# Designing a minibinder against a bacterial AbiEii/AbiGii toxin family nucleotidyl transferase

Here is our target, the nucleotidyl transferase: MKGLKNLSVKELAAYISEYLRKNDIEVVLTGGTCVSIYTKNKYVSLDLDFVVTRYIDMKKIKKLLGKIAFKEKGRHFKHKNIEYFIEFIPPPLSVGEESVKEISEIKVKKYLLKILSPTDCVKDRLAAFYHWNDRQSLYQALMVCKEQDVNLNELKRWSKNEGMINKFLDFKKELLI

And here is the starting binder: MSEEEKEEINEAFDELLRRARDAFDRLADFVSETFDSNTAFIFRYFIRRFAPRLKRFLNSVIRAILAQ

Co-folded model of the target and the binder:
């Protein structure tokens, strides 16, 4: 495949998503690269984290990614000419304790990228802040909120359900600065 | 317990959480380097499912300590 190294991270994520979908493997982009896309690369992550929506045989993924020169090394797939790493995360697709009910789609050239919604991307980052005191994830959540239309009432409902209303109030204070 | 003592305990607990998260990441790396891809994926599935339960347990411990 000519030109893989010339793709932006958004284009590469969409290409991988479409490639796997055509081979009956549905994945959803999550994590730091989801933040990168929603902040227009104001935050940059080298990890493409894909949740596989149904349990699958990893030998199939290894074979398929090998055809496009991505080789498995530990839990990552690496390409010698591409700086981005690919990681597959087992199902289910969730944010904290809740299942993700709506998956966003972004069309990038001829490819369809399945990705967390901006609101669920923020939930994913806040979950790391709430449960692991990861302040870098808090900063990433704030960045997405400043760049995207995010449902703050839904974030509050979800944060209460996660038992983390006090940390939600801290997040909201920082958002208003 | 004084507010100063409570803050010291909370800081220690935050450090414990950071170290626990790092240990789960290292465990995921270890199983991925040691076992075949499918076996490692099964281990990572269970690690991912277990981590929230450990976090809840640790929070219960800290709440009990702070209530003294």
């Amino acid at each position: 495949m000519k030109g893989l190294k010339n793709l932006s991270v958004k284009e590469l994520a969409a290409y991988i998503s479409e490639y796997l979908r055509k081979n009956d493997i549905e994945v959803v982009l999550t994590g730091g690269t989801c933040v990168s896309i929603y902040t227009k690369n104001k935050y940059v992550s080298l990890d493409l984290d894909f949740v596989v929506t149904r349990y699958i045989d990893m030998k199939k993924i290894k074979k398929l990614l090998g055809k496009i020169a991505f080789k498995e090394k530990g839990r990552h797939f690496k390409h010698k000419n591409i700086e981005y790493f690919i990681e597959f995360i087992p199902p289910p697709l969730s944010v904290g304790e809740e299942s993700v009910k709506e998956i966003s789609e972004i069309k990038v050239k001829k490819y369809l990228l399945k990705i967390l919604s901006p609101t669920d991307c923020v939930k994913d980052r806040l979950a790391a802040f709430y449960h692991w005191n990861d302040r870098q994830s808090l900063y990433q959540a704030l960045m997405v909120c400043k760049e995207q239309d995010v449902n703050l009432n839904e974030l509050k409902r979800w944060s209460k359900n996660e038992g983390m209303i006090n940390k939600f109030l801290d997040f909201k204070k920082e958002l208003l600065i | 317990m004084s507010e100063e003592e409570k803050e010291e305990i909370n800081e220690a607990f935050d450090e414990l959480l950071r170290r626990a998260r790092d240990a789960f990441d290292r465990l995921a790396d270890f199983v991925s380097e040691t076992f075949d891809s499918n076996t490692a994926f099964i281990f990572r599935y269970f690690i991912r499912r277990f981590a929230p339960r450990l976090k809840r347990f640790l929070n219960s411990v800290i709440r009990a300590i702070l209530a003294q």

All the structures and binding effects we discuss are computed, not measured.

## 1. Trial S37D

We begin in the binder's second helix with S37D, replacing a serine that hydrogen-bonds to the target's E72. This variant is predicted to lose affinity, and it has no reliable bound structure. A likely reason is that aspartate brings a negative charge up to a glutamate, where serine could donate a hydrogen bond. The starting design remains the parent, our best design so far.

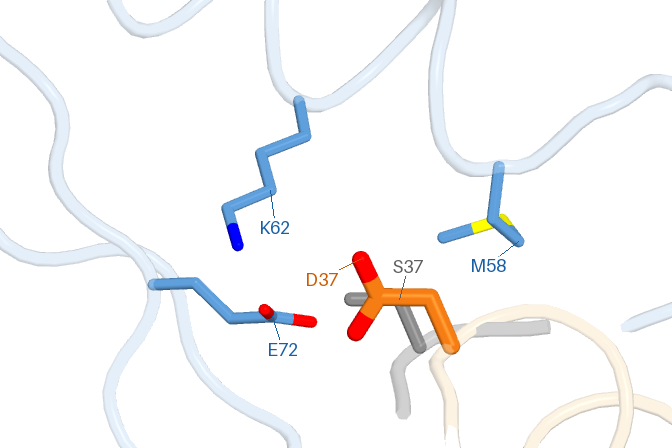
S37D near the target's M58, K62 and E72, with the old side chain gray, the new one orange and target residues blue. Only one of the repeated predictions is pictured each time, with dashes for its possible hydrogen bonds; the text goes by what most predictions agree on, which may be fewer bonds.

## 2. Trial F41M and P52F

Both of these edits lie in the second helix. F41 rests against the target's Y55, M58, F88, I89 and P90, while P52 only grazes its E97. For this variant, computed binding improves, and it becomes the parent.

M41 keeps a smaller footprint, on the target's M58 and P90, and F52 meets its G96. Flexible methionine may fit the hydrophobic patch more comfortably, and removing a proline may steady the helix. Since the edits arrive together, we cannot credit either alone.

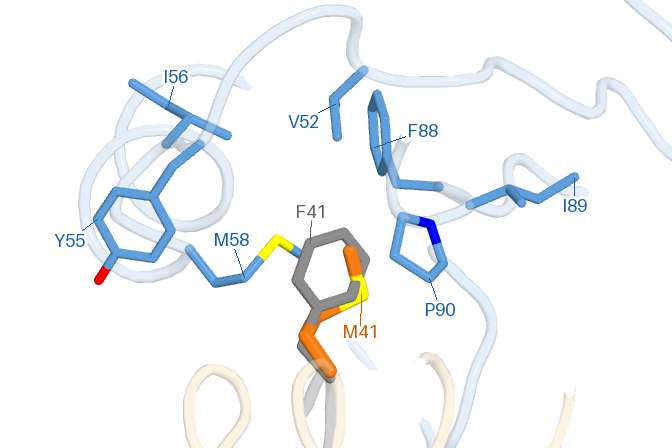
F41M with the target's Y55, M58, F88, I89 and P90.

## 3. Trial A51Y

Further along that helix, A51 touches the target's W132, and we try A51Y. Swapped into the parent, the change severely impairs predicted binding, and no convincing complex emerges. Presumably a methyl group fits beside the tryptophan where a whole aromatic ring cannot. We keep the parent.

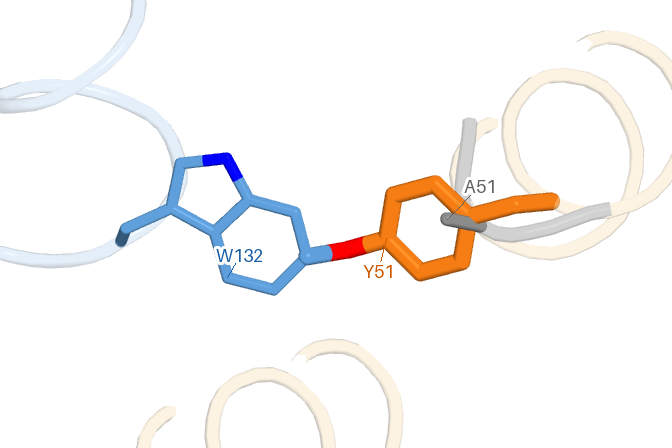
A51Y beside the target's W132.

## 4. Trial N38I and F52N

Now consider N38I with F52N. The binder's N38 hydrogen-bonds to the target's D57 and to the backbone of M58, which it also leans on. F52 lies against the target's G96. The predicted outcome is a large loss of affinity, with no dependable placement of the binder.

Isoleucine cannot make side-chain hydrogen bonds, and asparagine offers little of phenylalanine's nonpolar surface. Either could be responsible, and neither is carried forward.

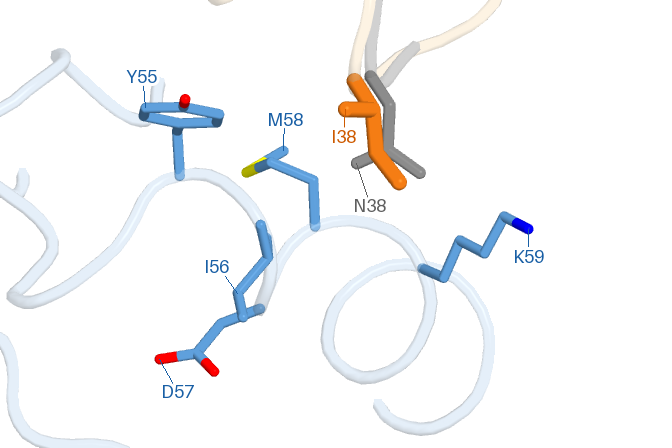
N38I with the target's D57, M58 and K59.

## 5. Trial R21M and Y45W

In the binder's first helix, R21 lies on the target's W132 and forms a salt bridge with its D134. In the second, Y45 touches the target's P90. We evaluate R21M with Y45W, and the pair hurts modelled binding, so the parent stands.

M21 still reaches W132, but the salt bridge is gone. W45 keeps P90 and adds a hydrogen bond to the target's P91 backbone. The missing charge is a reasonable suspect, though this trial does not isolate it.

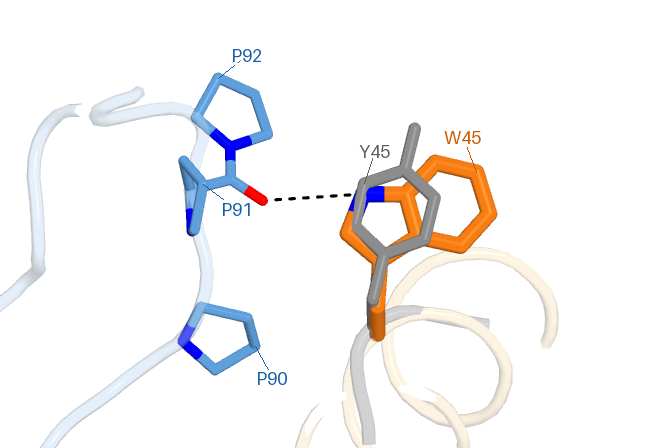
Y45W alongside the target's P90, P91 and P92.

## 6. Trial S37T and R44Y

Here we pair S37T with R44Y. The binder's S37 contacts the target's M58 and hydrogen-bonds to E72. R44 lies along the target's R75, forms a salt bridge with E87 and hydrogen-bonds to the backbone of F88. The variant is expected to keep about the same affinity, and we stay with the parent.

Notice that threonine preserves the hydroxyl and its bond to E72. Y44 gives up the arginine's polar links and settles against R75 and P90. Extra packing may offset that loss, or the two edits may offset each other.

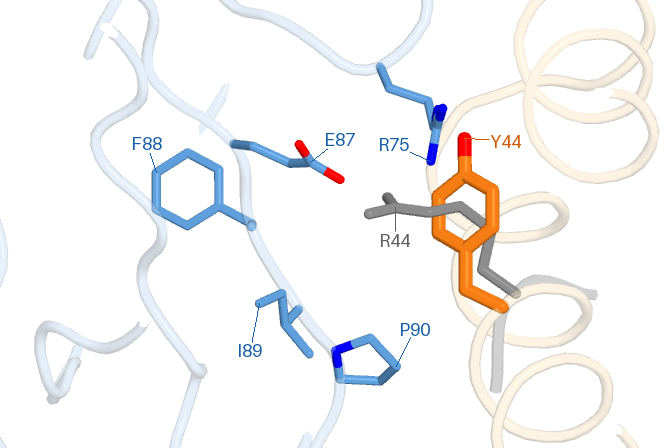
R44Y with the target's R75, E87, F88 and P90.

## 7. Trial F52Y and K55R

Next come F52Y and K55R. The binder's F52 sits against the target's G96, and K55 against its H131 and W132. Binding to the target probably deteriorates in this prediction, so we take neither edit.

Y52 extends to the target's E97 and H131 and hydrogen-bonds to E162. Meanwhile R55 touches only H131, and the binder's R56 loses its packing against E97. The larger side chains may crowd this corner, but the contacts do not settle the cause. A new hydrogen bond is no guarantee of a better design.

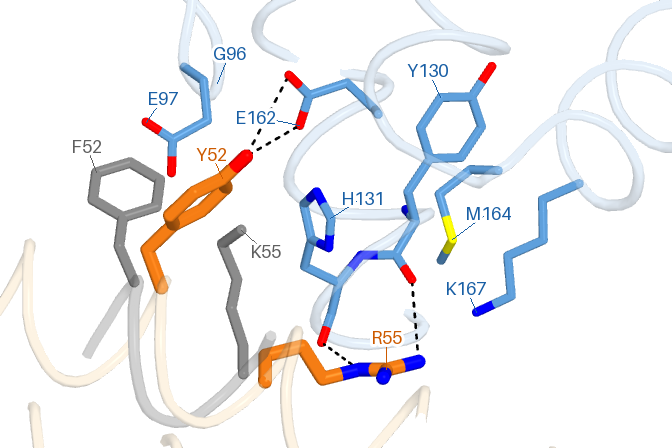
F52Y and K55R with the target's G96, E97, H131 and E162.

## 8. Trial R21L

Let us return to the binder's R21, with its contact to the target's W132 and its salt bridge to D134, and make R21L alone. Swapped into the parent, this change impairs predicted binding, and we leave it behind.

Leucine still touches W132 but cannot pair with D134, just as we saw for methionine. The binder's R48 also shifts its contacts. Taking both substitutions together, we can infer that the positive charge matters at position 21.

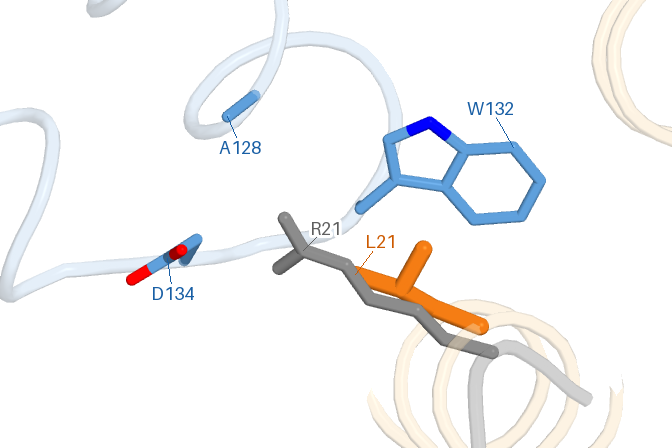
R21L with the target's A128, W132 and D134.

## 9. Trial L17M

One helical turn away, the binder's L17 also touches the target's W132. For L17M, the predicted outcome is essentially no change in affinity. Methionine keeps the contact, which suggests that either of these similarly sized nonpolar side chains will serve. The parent retains leucine.

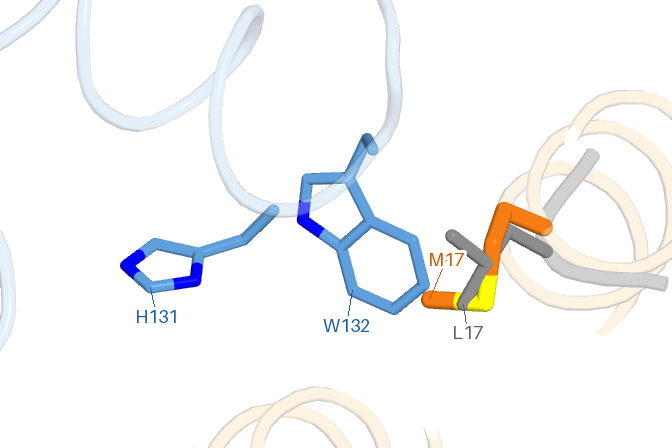
L17M near the target's H131 and W132.

## 10. Trial D29E

D29, also in the first helix, forms a salt bridge with the target's R75. We evaluate D29E, which neither helps nor hurts computed binding appreciably. Glutamate makes the same bridge, so the exact length of the acid seems unimportant. We keep aspartate.

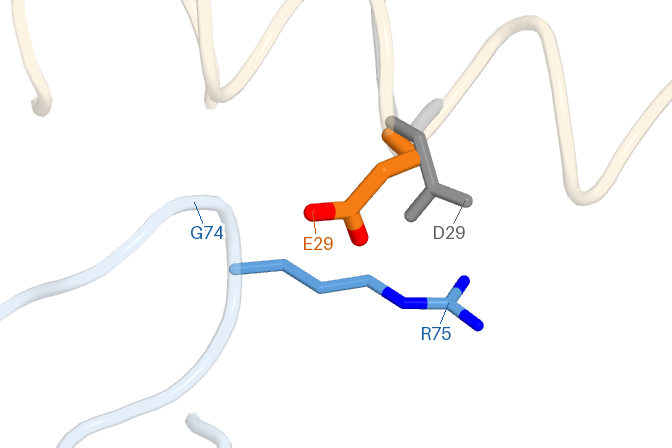
D29E with the target's G74 and R75.

## 11. Trial N38S and R48E

Back in the second helix, we combine N38S with R48E. N38 hydrogen-bonds to the target's D57 and M58 backbone, and R48 lies across its I89 and P90. This variant loses affinity in the prediction, and the parent is unchanged.

S38 merely brushes the target's M58 and K59, while E48 finds no lasting partner. Serine may be too short for the asparagine's hydrogen bonds, and glutamate may be unwelcome near the target's acidic E87. We cannot separate those effects.

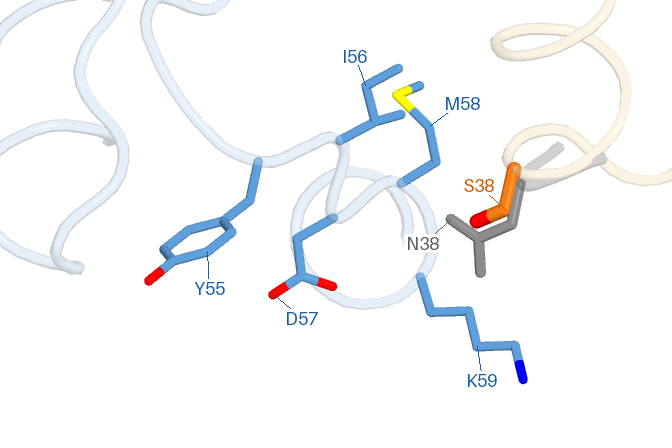
N38S with the target's D57, M58 and K59.

## 12. Trial Y45M

What about the binder's Y45, which rests on the target's P90? With Y45M, modelled binding persists roughly unchanged. Methionine covers the same proline, so nonpolar contact appears sufficient here, with or without a ring. Tyrosine stays in the parent.

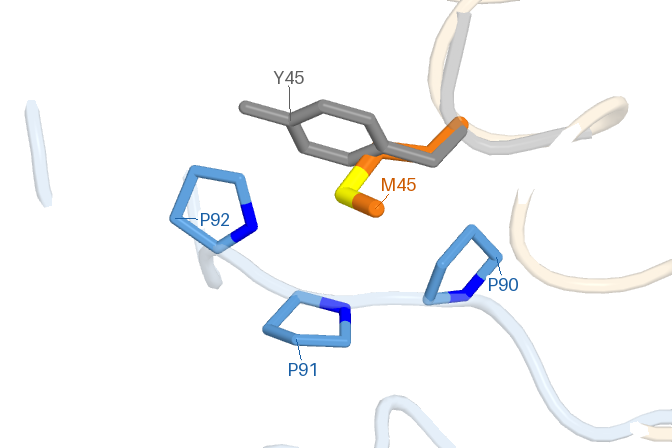
Y45M alongside the target's P90, P91 and P92.

## 13. Trial A28E

In the first helix, A28 touches the target's R75, and the edit is A28E. Swapped into the parent, it boosts predicted binding, and we carry it forward.

Glutamate keeps the contact and adds a salt bridge to R75. That arginine has the binder's R44 beside it, and now R48 too, so the added negative charge plausibly helps balance a positive cluster. The gain comes even though the binder's A51 slips away from the target's W132.

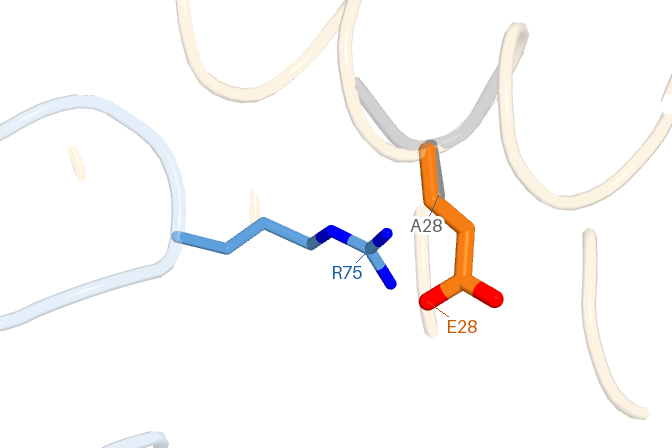
A28E beside the target's R75.

## 14. Trial I9V

I9, early in the binder's first helix, has no persistent contact with the target. For I9V, the predicted outcome is about the same affinity. Valine makes no lasting contact either, as we might expect of a conservative edit away from the interface. We keep the parent.

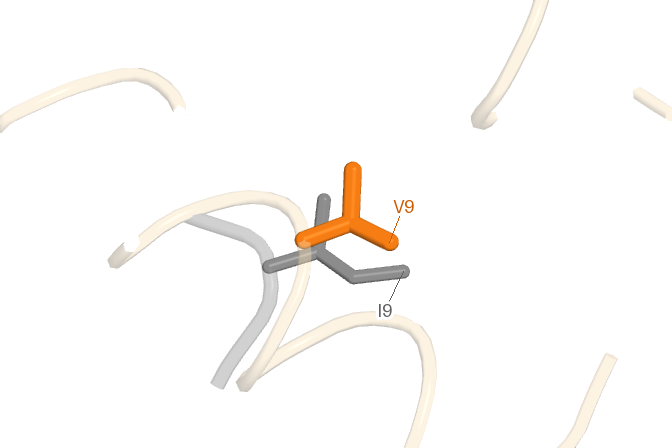
I9V, with no target residue close enough to be drawn.

## 15. Trial A23G and K55A

Now we pair A23G with K55A. A23, in the first helix, has no regular partner on the target, while K55 lies against the target's H131 and W132. The pair greatly helps computed binding, and this becomes the parent.

G23 stays out of contact, and A55 still touches both target rings. Around them, the binder's L17 reaches the target's N133, A51 regains W132, and F52 meets H131. Perhaps the shorter side chain at 55 lets the helices nestle closer, which would fit the predicted loss when arginine was there alongside Y52. Still, the glycine could contribute indirectly, and neither edit is tested alone.

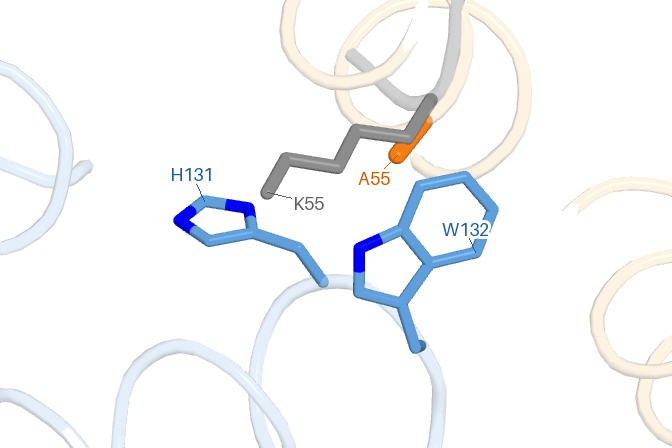
K55A with the target's H131 and W132.

## 16. Trial T39E and R56K

Consider T39E with R56K, both in the second helix. T39 makes no sustained target contact. R56 touches the target's E97 and H131, forms salt bridges with E97 and E162, and hydrogen-bonds to the E162 backbone. The variant is predicted to keep roughly the parent's affinity, and we do not adopt it.

E39 remains out of contact. K56 holds on to E97 and H131 but loses E162, hinting that those links to E162 are dispensable in this setting.

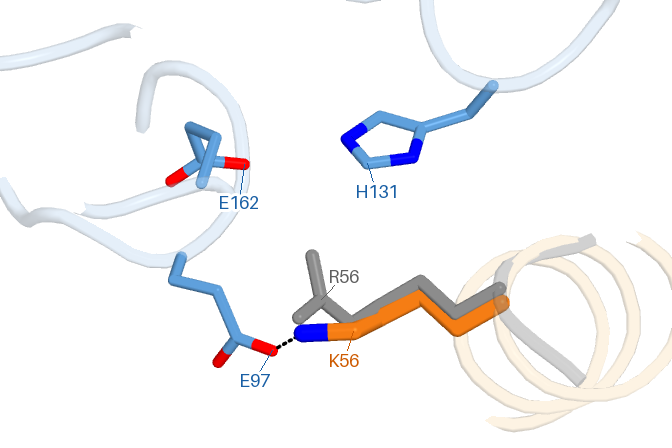
R56K with the target's E97, H131 and E162.

## What this target wants

Our best design comes from trial 15. It carries A23G, A28E, F41M, P52F and K55A, and is predicted to bind far better than the start.

Here is its sequence: MSEEEKEEINEAFDELLRRARDGFDRLEDFVSETFDSNTAMIFRYFIRRFAFRLARFLNSVIRAILAQ

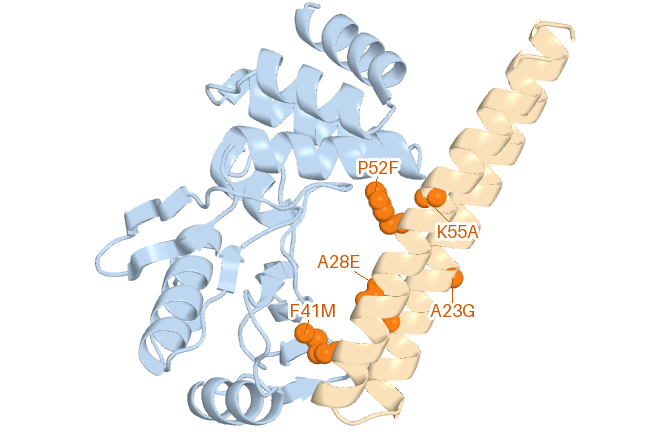
The whole final complex, with the target pale blue, the binder pale orange and side chains that differ from the start as orange spheres.

So what do the predictions favor? Around the target's H131 and W132, they favor alanine at binder position 51, leucine or methionine at 17, and arginine at 21 to pair with the target's D134. Alanine at 55 and phenylalanine at 52 also belong to the best design, though each arrives with another edit.

Facing the target's R75, they favor acids at binder positions 28 and 29. Over its M58 and P90, the binder's M41 supplies nonpolar contact, with tyrosine or methionine at 45 also covering P90. A hydroxyl at 37 suits the target's E72, asparagine at 38 suits its D57 and M58 backbone, and a positive side chain at 56 suits its E97. Arginine is the safer choice at 48, while 44 appears more forgiving.

The predictions argue against a bulky ring at binder position 51, aspartate at 37 and a nonpolar replacement at 21. With less certainty, because the edits come in pairs, they also discourage replacing N38, reversing the charge at 48, putting asparagine at 52, or enlarging 52 and 55 together.